Student: How can a binder grip a site where an aromatic ring and small nonpolar side chains lie between positive charges? The target is a bacterial transporter, or possibly one domain of it.

Target: MNADKTPSLDGITLETIVTQLSESMGWEAMAAAVPVRCFTHDPSIKSSLKFLRRTPWARAKVEQLYLQHLRTAR

Starting minibinder: DSDEEELSRLAQQAKEILKDDDIEVEDLIALYHFLRDAIRRVRKKGSGKRARRAIKRGKRLAKRVLALIIKKQQ

Folding the sequences together gives this model.
Amino acid sequence: MNADKTPSLDGITLETIVTQLSESMGWEAMAAAVPVRCFTHDPSIKSSLKFLRRTPWARAKVEQLYLQHLRTAR
Amino acid sequence: DSDEEELSRLAQQAKEILKDDDIEVEDLIALYHFLRDAIRRVRKKGSGKRARRAIKRGKRLAKRVLALIIKKQQ
């Protein structure tokens, strides 16, 4: 297994997190929770990954949002 | 991690971001919001020596982030 595939959530990649969040709750809800520019201006998985990979404080908030989303998903 | 450790990490990340003139003002505003929120959570839990130190540093970095926001909006 590649270390990049196990970032901070038991083998869940940042790409998977952003993909699942955007598909399940949508970019608008993500921006409401974590109001970074990449979620409010032409949001995409690619642009979000570019920003989050270099921005640890924002990544941590998105990871927290994902964990909350998993707990309450349905 | 405790709220104190999260605040300390966020403050350190803010310090590193302040060296970067290329950061978007919207992302600085988001960072400022999260710093203020992290300080609030530590203050809510108590006033131990470690908590007071984390709050003091967090407030100092939040002021610097706010100053940069104001500068970029000119």

Tutor: It has to reconcile nonpolar packing with charged groups that favor water. Every structure and outcome here is computed, with no assay behind it. Each round mutates the template, the best binder so far.

Student: In binder helix 2, Asp27 hydrogen-bonds to the target's Arg37 backbone, while Leu31 and Phe34 touch target Trp57. Are Asp27Tyr, Leu31Met and Phe34Ile together a help, a hindrance, or neither?

Tutor: A large predicted hindrance. No reliable pose emerges, and no single mutation can be blamed.

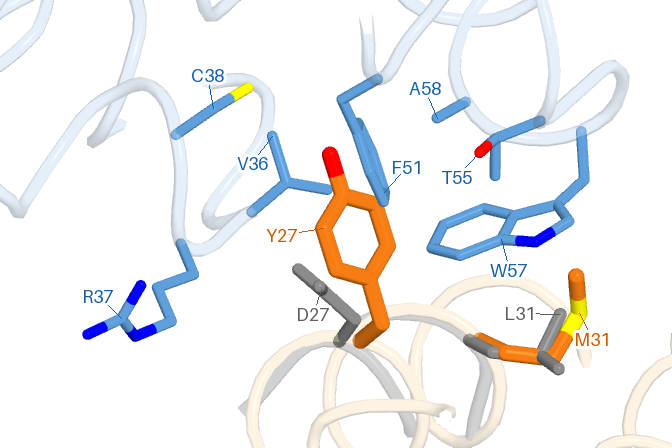
Asp27Tyr and Leu31Met are overlaid on the template near target Arg37 and Trp57, with old side chains gray, new ones orange and target residues blue. Dashes in these pictures mark polar contacts in a single prediction; the description keeps to bonds found in a majority of the models.

Student: The binder's loop residue Glu24 rests against target Arg37. Does Glu24Ser outperform the template?

Tutor: No, it is predicted to underperform. Serine only grazes Arg37, probably lacking the reach.

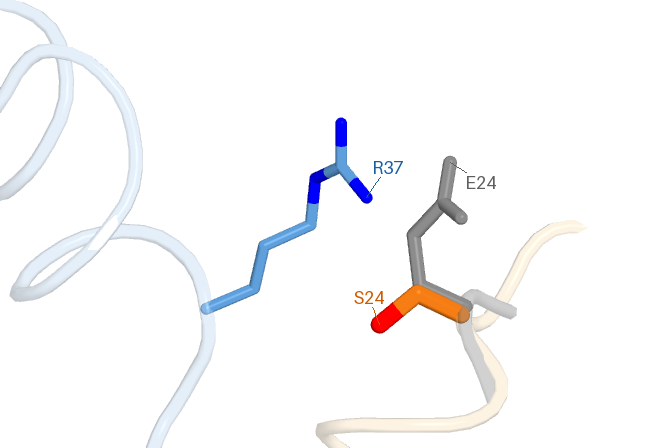
Glu24Ser is shown beside target Arg37.

Student: Glu26, in binder helix 2, forms a salt bridge with target Arg37. How does Glu26Asn compare?

Tutor: Its prediction falls far short, with no dependable pose. Losing both charge and length may be too much.

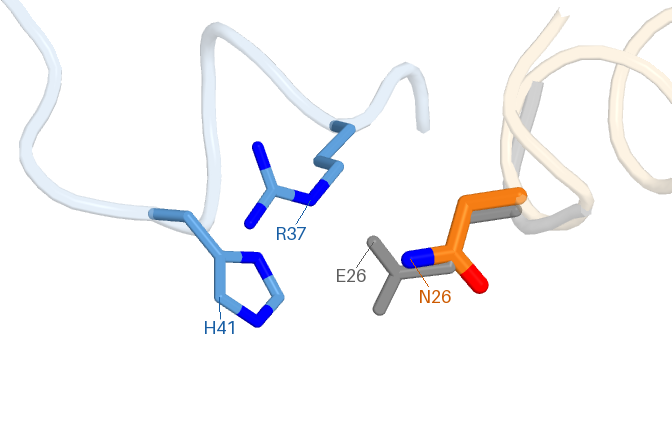
Glu26Asn is overlaid near target Arg37 and His41.

Student: Besides its hydrogen bond, binder Asp27 touches target Phe51 and Trp57. What does Asp27Phe do to predicted affinity?

Tutor: Reduces it sharply, leaving the pose uncertain. Phenylalanine cannot make that hydrogen bond and may crowd the site.

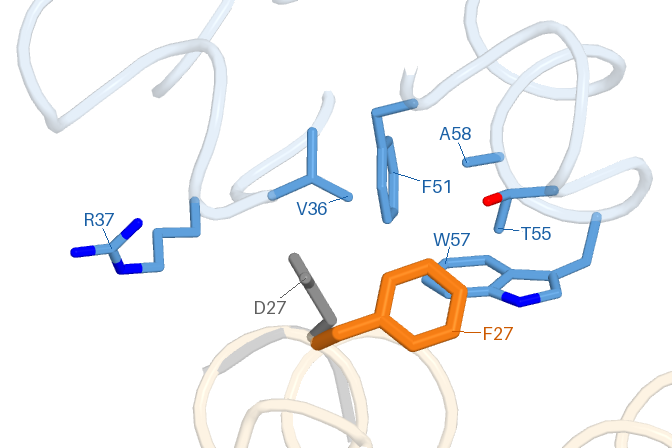
Asp27Phe is overlaid near target Arg37, Phe51 and Trp57.

Student: Binder Glu6, in helix 1, pairs with target Lys61; Glu24 meets target Arg37, and Ala30 target Pro35 and Trp57. Should Glu6Asn, Glu24Ala and Ala30Gln worry me?

Tutor: Yes, predicted binding worsens greatly. Without a trustworthy pose, lost charges and crowding at binder position 30 are only possible explanations.

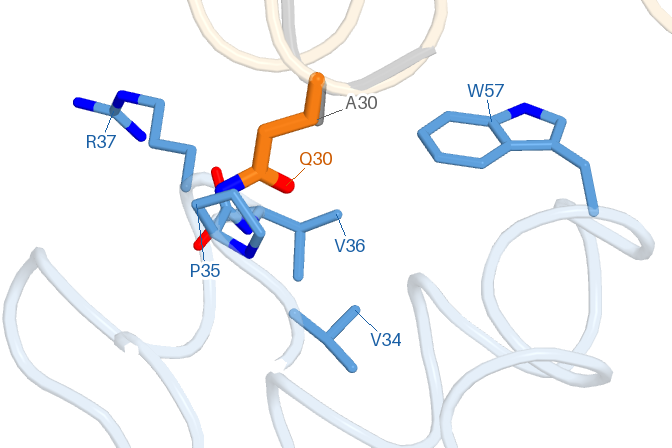
Ala30Gln is overlaid near target Pro35 and Trp57.

Student: Binder Leu10 only brushes target Trp57. Does Leu10Ile, with Glu6Ile and Glu24Met replacing the acids facing target Lys61 and Arg37, make the binder less sticky?

Tutor: Yes, much less in the prediction, with no clear placement. Nonpolar side chains plausibly suit those positive partners poorly.

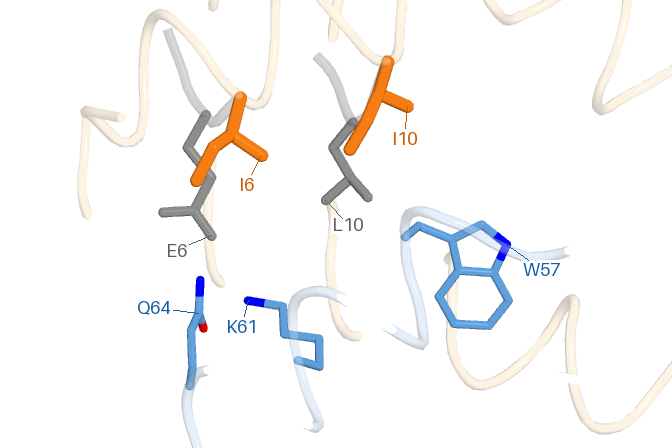
Glu6Ile and Leu10Ile are overlaid near target Trp57 and Lys61.

Student: What is your verdict on Glu6Leu, Leu10Tyr and Asp27Glu, at positions facing target Lys61, Trp57 and Arg37 respectively?

Tutor: A major hindrance as modelled, with the pose unresolved. Glutamate may be too long for the backbone hydrogen bond, but the other mutations could matter too.

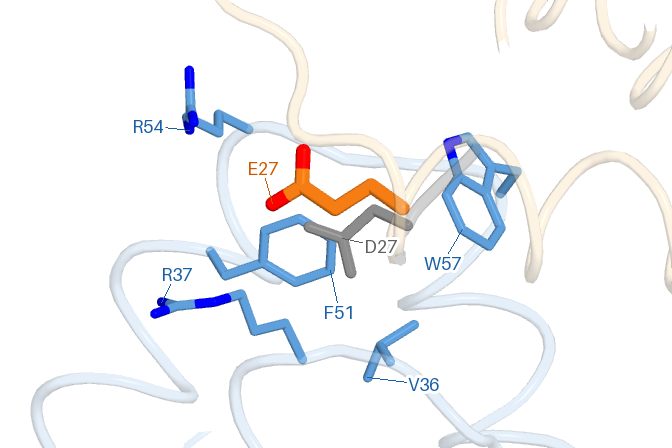
Asp27Glu is overlaid near target Arg37, Phe51 and Trp57.

Student: Glu26Asn and Asp27Trp replace partners of target Arg37, and Phe34Gln replaces a ring against target Val34 and Trp57. Is it correct that this combination beats the template?

Tutor: Incorrect; it computes as far worse, without a credible pose. Glu26Asn was already costly alone, so the others' effects are unclear.

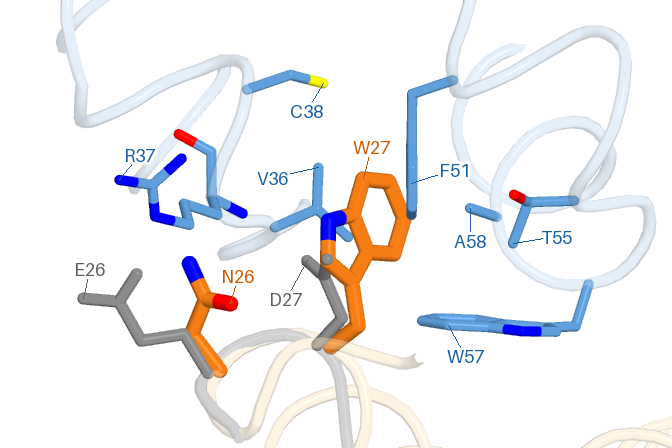
Asp27Trp and Glu26Asn are overlaid near target Arg37 and Trp57.

Student: Ala30, in binder helix 2, nestles against target Pro35 and Trp57. How does Ala30Ser compare?

Tutor: It falls short in predicted affinity, and its placement is uncertain. A hydroxyl probably sits poorly between those largely nonpolar rings.

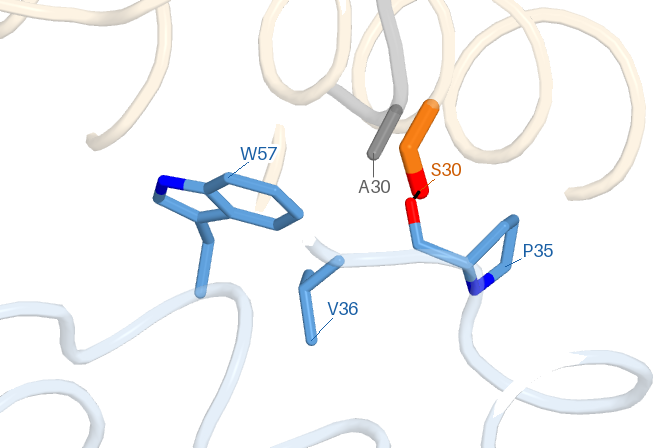
Ala30Ser is shown with target Pro35, Val36 and Trp57.

Student: Glu6Gln, Glu24Met and Glu26His replace acids contacting target Lys61 and Arg37. What happens to affinity?

Tutor: It is predicted to drop steeply. No convincing pose remains, perhaps because attraction to those positive residues weakens.

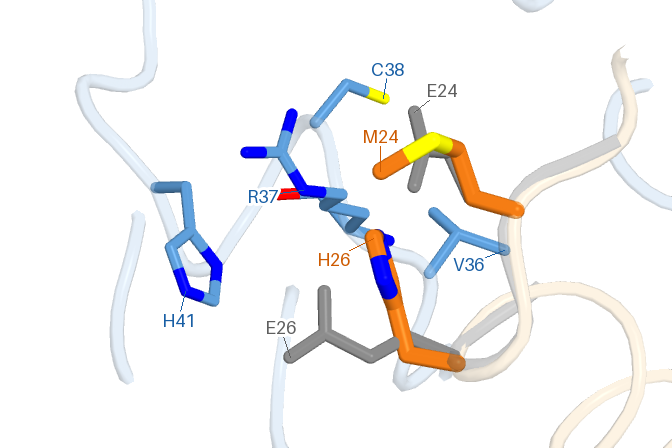
Glu26His and Glu24Met are overlaid near target Arg37 and His41.

Student: Ala30Arg, Leu31Val and Phe34Val all alter residues touching target Trp57. Should I fear for binding?

Tutor: Yes, it is expected to weaken greatly, and the pose is unreliable. Arginine may not fit, while the smaller valines may leave gaps.

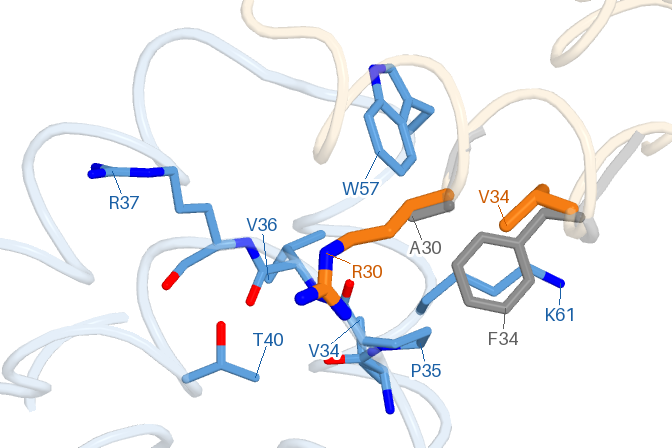
Ala30Arg and Phe34Val are overlaid near target Pro35 and Trp57.

Student: Binder Phe34 lies against target Val34, Pro35, Trp57 and Lys61. Is Phe34His less sticky?

Tutor: Yes, far less by prediction, with no settled pose. Histidine is aromatic too, but probably too small or polar for this patch.

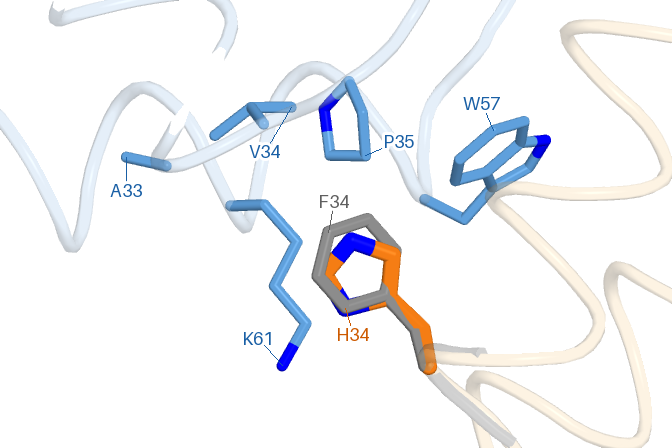
Phe34His is overlaid near target Val34, Pro35, Trp57 and Lys61.

Student: Binder Leu31 leans on target Trp57. Is Leu31Phe a help, a hindrance, or neither?

Tutor: A large predicted help, and it becomes the template. Phe31 still contacts Trp57, and its broad ring probably packs better there. The gain comes despite binder Gln13 losing its hydrogen bond to the Trp57 backbone.

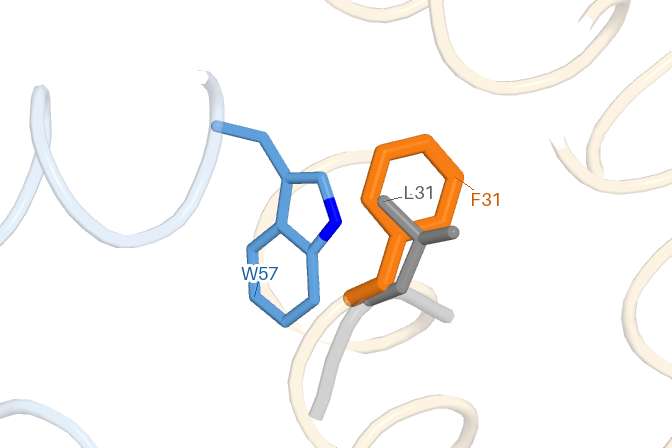
Leu31Phe is shown beside target Trp57.

Student: Binder Phe34 now touches target Val34, Trp57 and Lys61. Does Phe34Asp outperform this template?

Tutor: No, its prediction is far worse. Asp34 forms a salt bridge with Lys61 but loses the Val34 and Trp57 contacts. Elsewhere in the binder, Gln13 regains its hydrogen bond, Glu6 loses its salt bridge, and Arg41 no longer sits near Lys61. The polar gains apparently cannot replace the ring's packing.

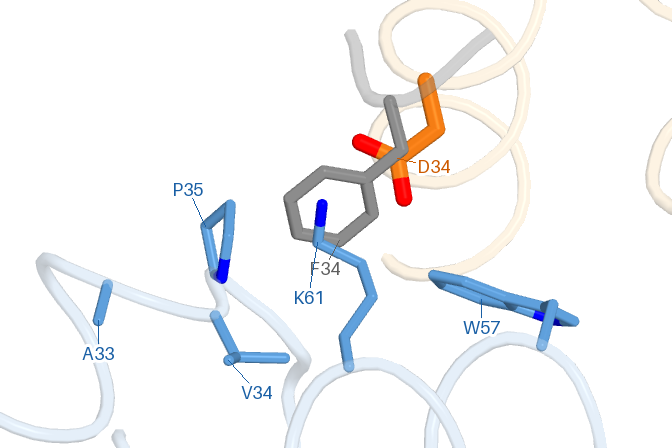
Phe34Asp is shown with target Val34, Trp57 and Lys61.

Student: Binder Gln13 touches target Pro56 and Trp57. Binder Glu26 now touches target Arg37 and hydrogen-bonds to Thr40, while binder Arg41 sits near the like-charged target Lys61. How do Gln13Glu, Glu26Asp and Arg41Asn together compare?

Tutor: They closely match the template in predicted affinity and are not kept. Asp26 forms a salt bridge with Arg37 but lacks the Thr40 bond, Glu13 retains only Trp57, and Asn41 has no steady partner. Gains and losses may cancel.

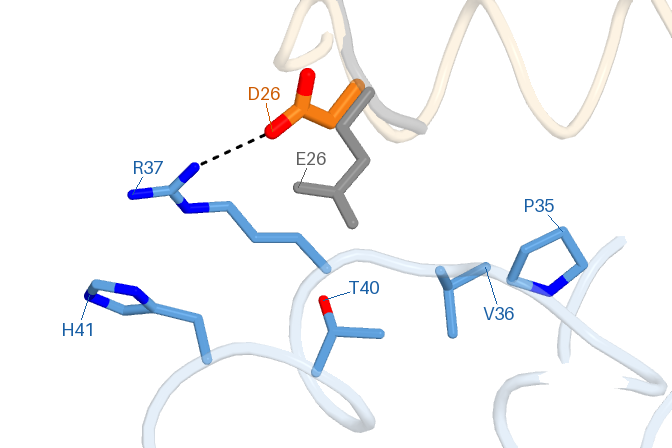
Glu26Asp is shown with target Arg37 and Thr40.

Student: Arg9, in binder helix 1, has no lasting contact, while binder Glu24 and Glu26 touch target Arg37. What do Arg9Phe, Glu24Ser and Glu26Gln do to affinity?

Tutor: They raise it in the prediction, and all three enter the template. Phe9 covers target Pro56, Trp57 and Ala60. Gln26 keeps the contacts with target Arg37 and Thr40 and hydrogen-bonds to the Pro35 backbone, as an amide donor can. Ser24 hardly reaches Arg37. The new contacts plausibly outweigh a serine that hurt on its own earlier, but neither Phe9 nor Gln26 is tested alone.

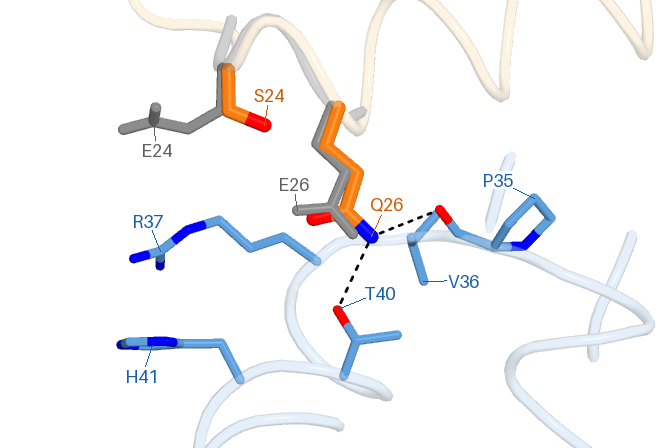
Glu26Gln and Glu24Ser are shown with target Pro35, Arg37 and Thr40.

Student: Binder Gln13 meets target Pro56 and Trp57; binder Ser24 skims target Arg37, whose backbone bonds to binder Asp27. Should Gln13Arg, Ser24Asn and Asp27His worry me?

Tutor: Yes, predicted binding is far weaker, with no reliable pose. Losing Asp27 is a reasonable suspect, though not isolated here.

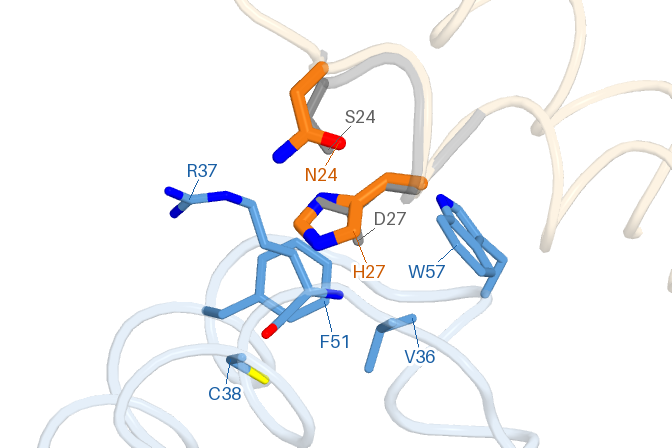
Asp27His and Ser24Asn are overlaid near target Arg37, Phe51 and Trp57.

Student: Which design comes out best?

Tutor: The one carrying Arg9Phe, Glu24Ser, Glu26Gln and Leu31Phe. It is predicted to bind far better than the start, with a confidently modelled interface.

Final binder: DSDEEELSFLAQQAKEILKDDDISVQDLIAFYHFLRDAIRRVRKKGSGKRARRAIKRGKRLAKRVLALIIKKQQ

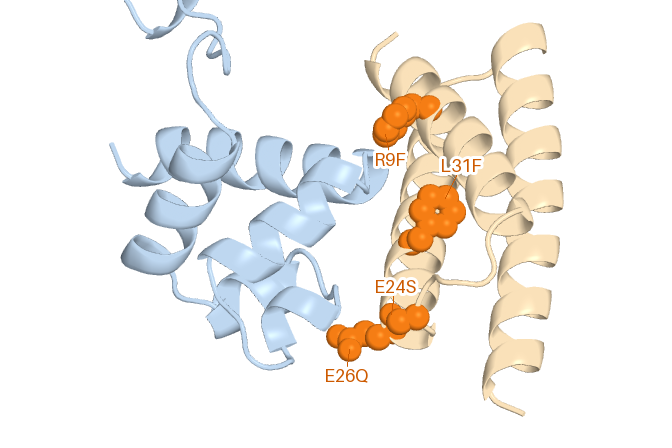
The final complex shows the target in pale blue, the binder in pale orange and the mutated side chains as orange spheres.

Student: So what does this target want from a binder?

Tutor: The predictions favor nonpolar packing around target Trp57. On the binder, that means phenylalanine at 31, the only isolated gain, phenylalanine at 34 and a small alanine at 30. Gln13 and Ile17 add contacts, and Phe9 probably helps.

For polar contacts, they favor binder Asp27 against the target's Arg37 backbone, since every variant replacing it fares far worse. Binder position 26 accepts glutamate or, alongside other mutations, glutamine or aspartate. Binder Glu6 pairs with target Lys61, although its value is never isolated.

They argue against a bulky ring at binder position 27, asparagine at 26, serine alone at 24, and polar replacements at 30 or 34, even one that offers a new salt bridge.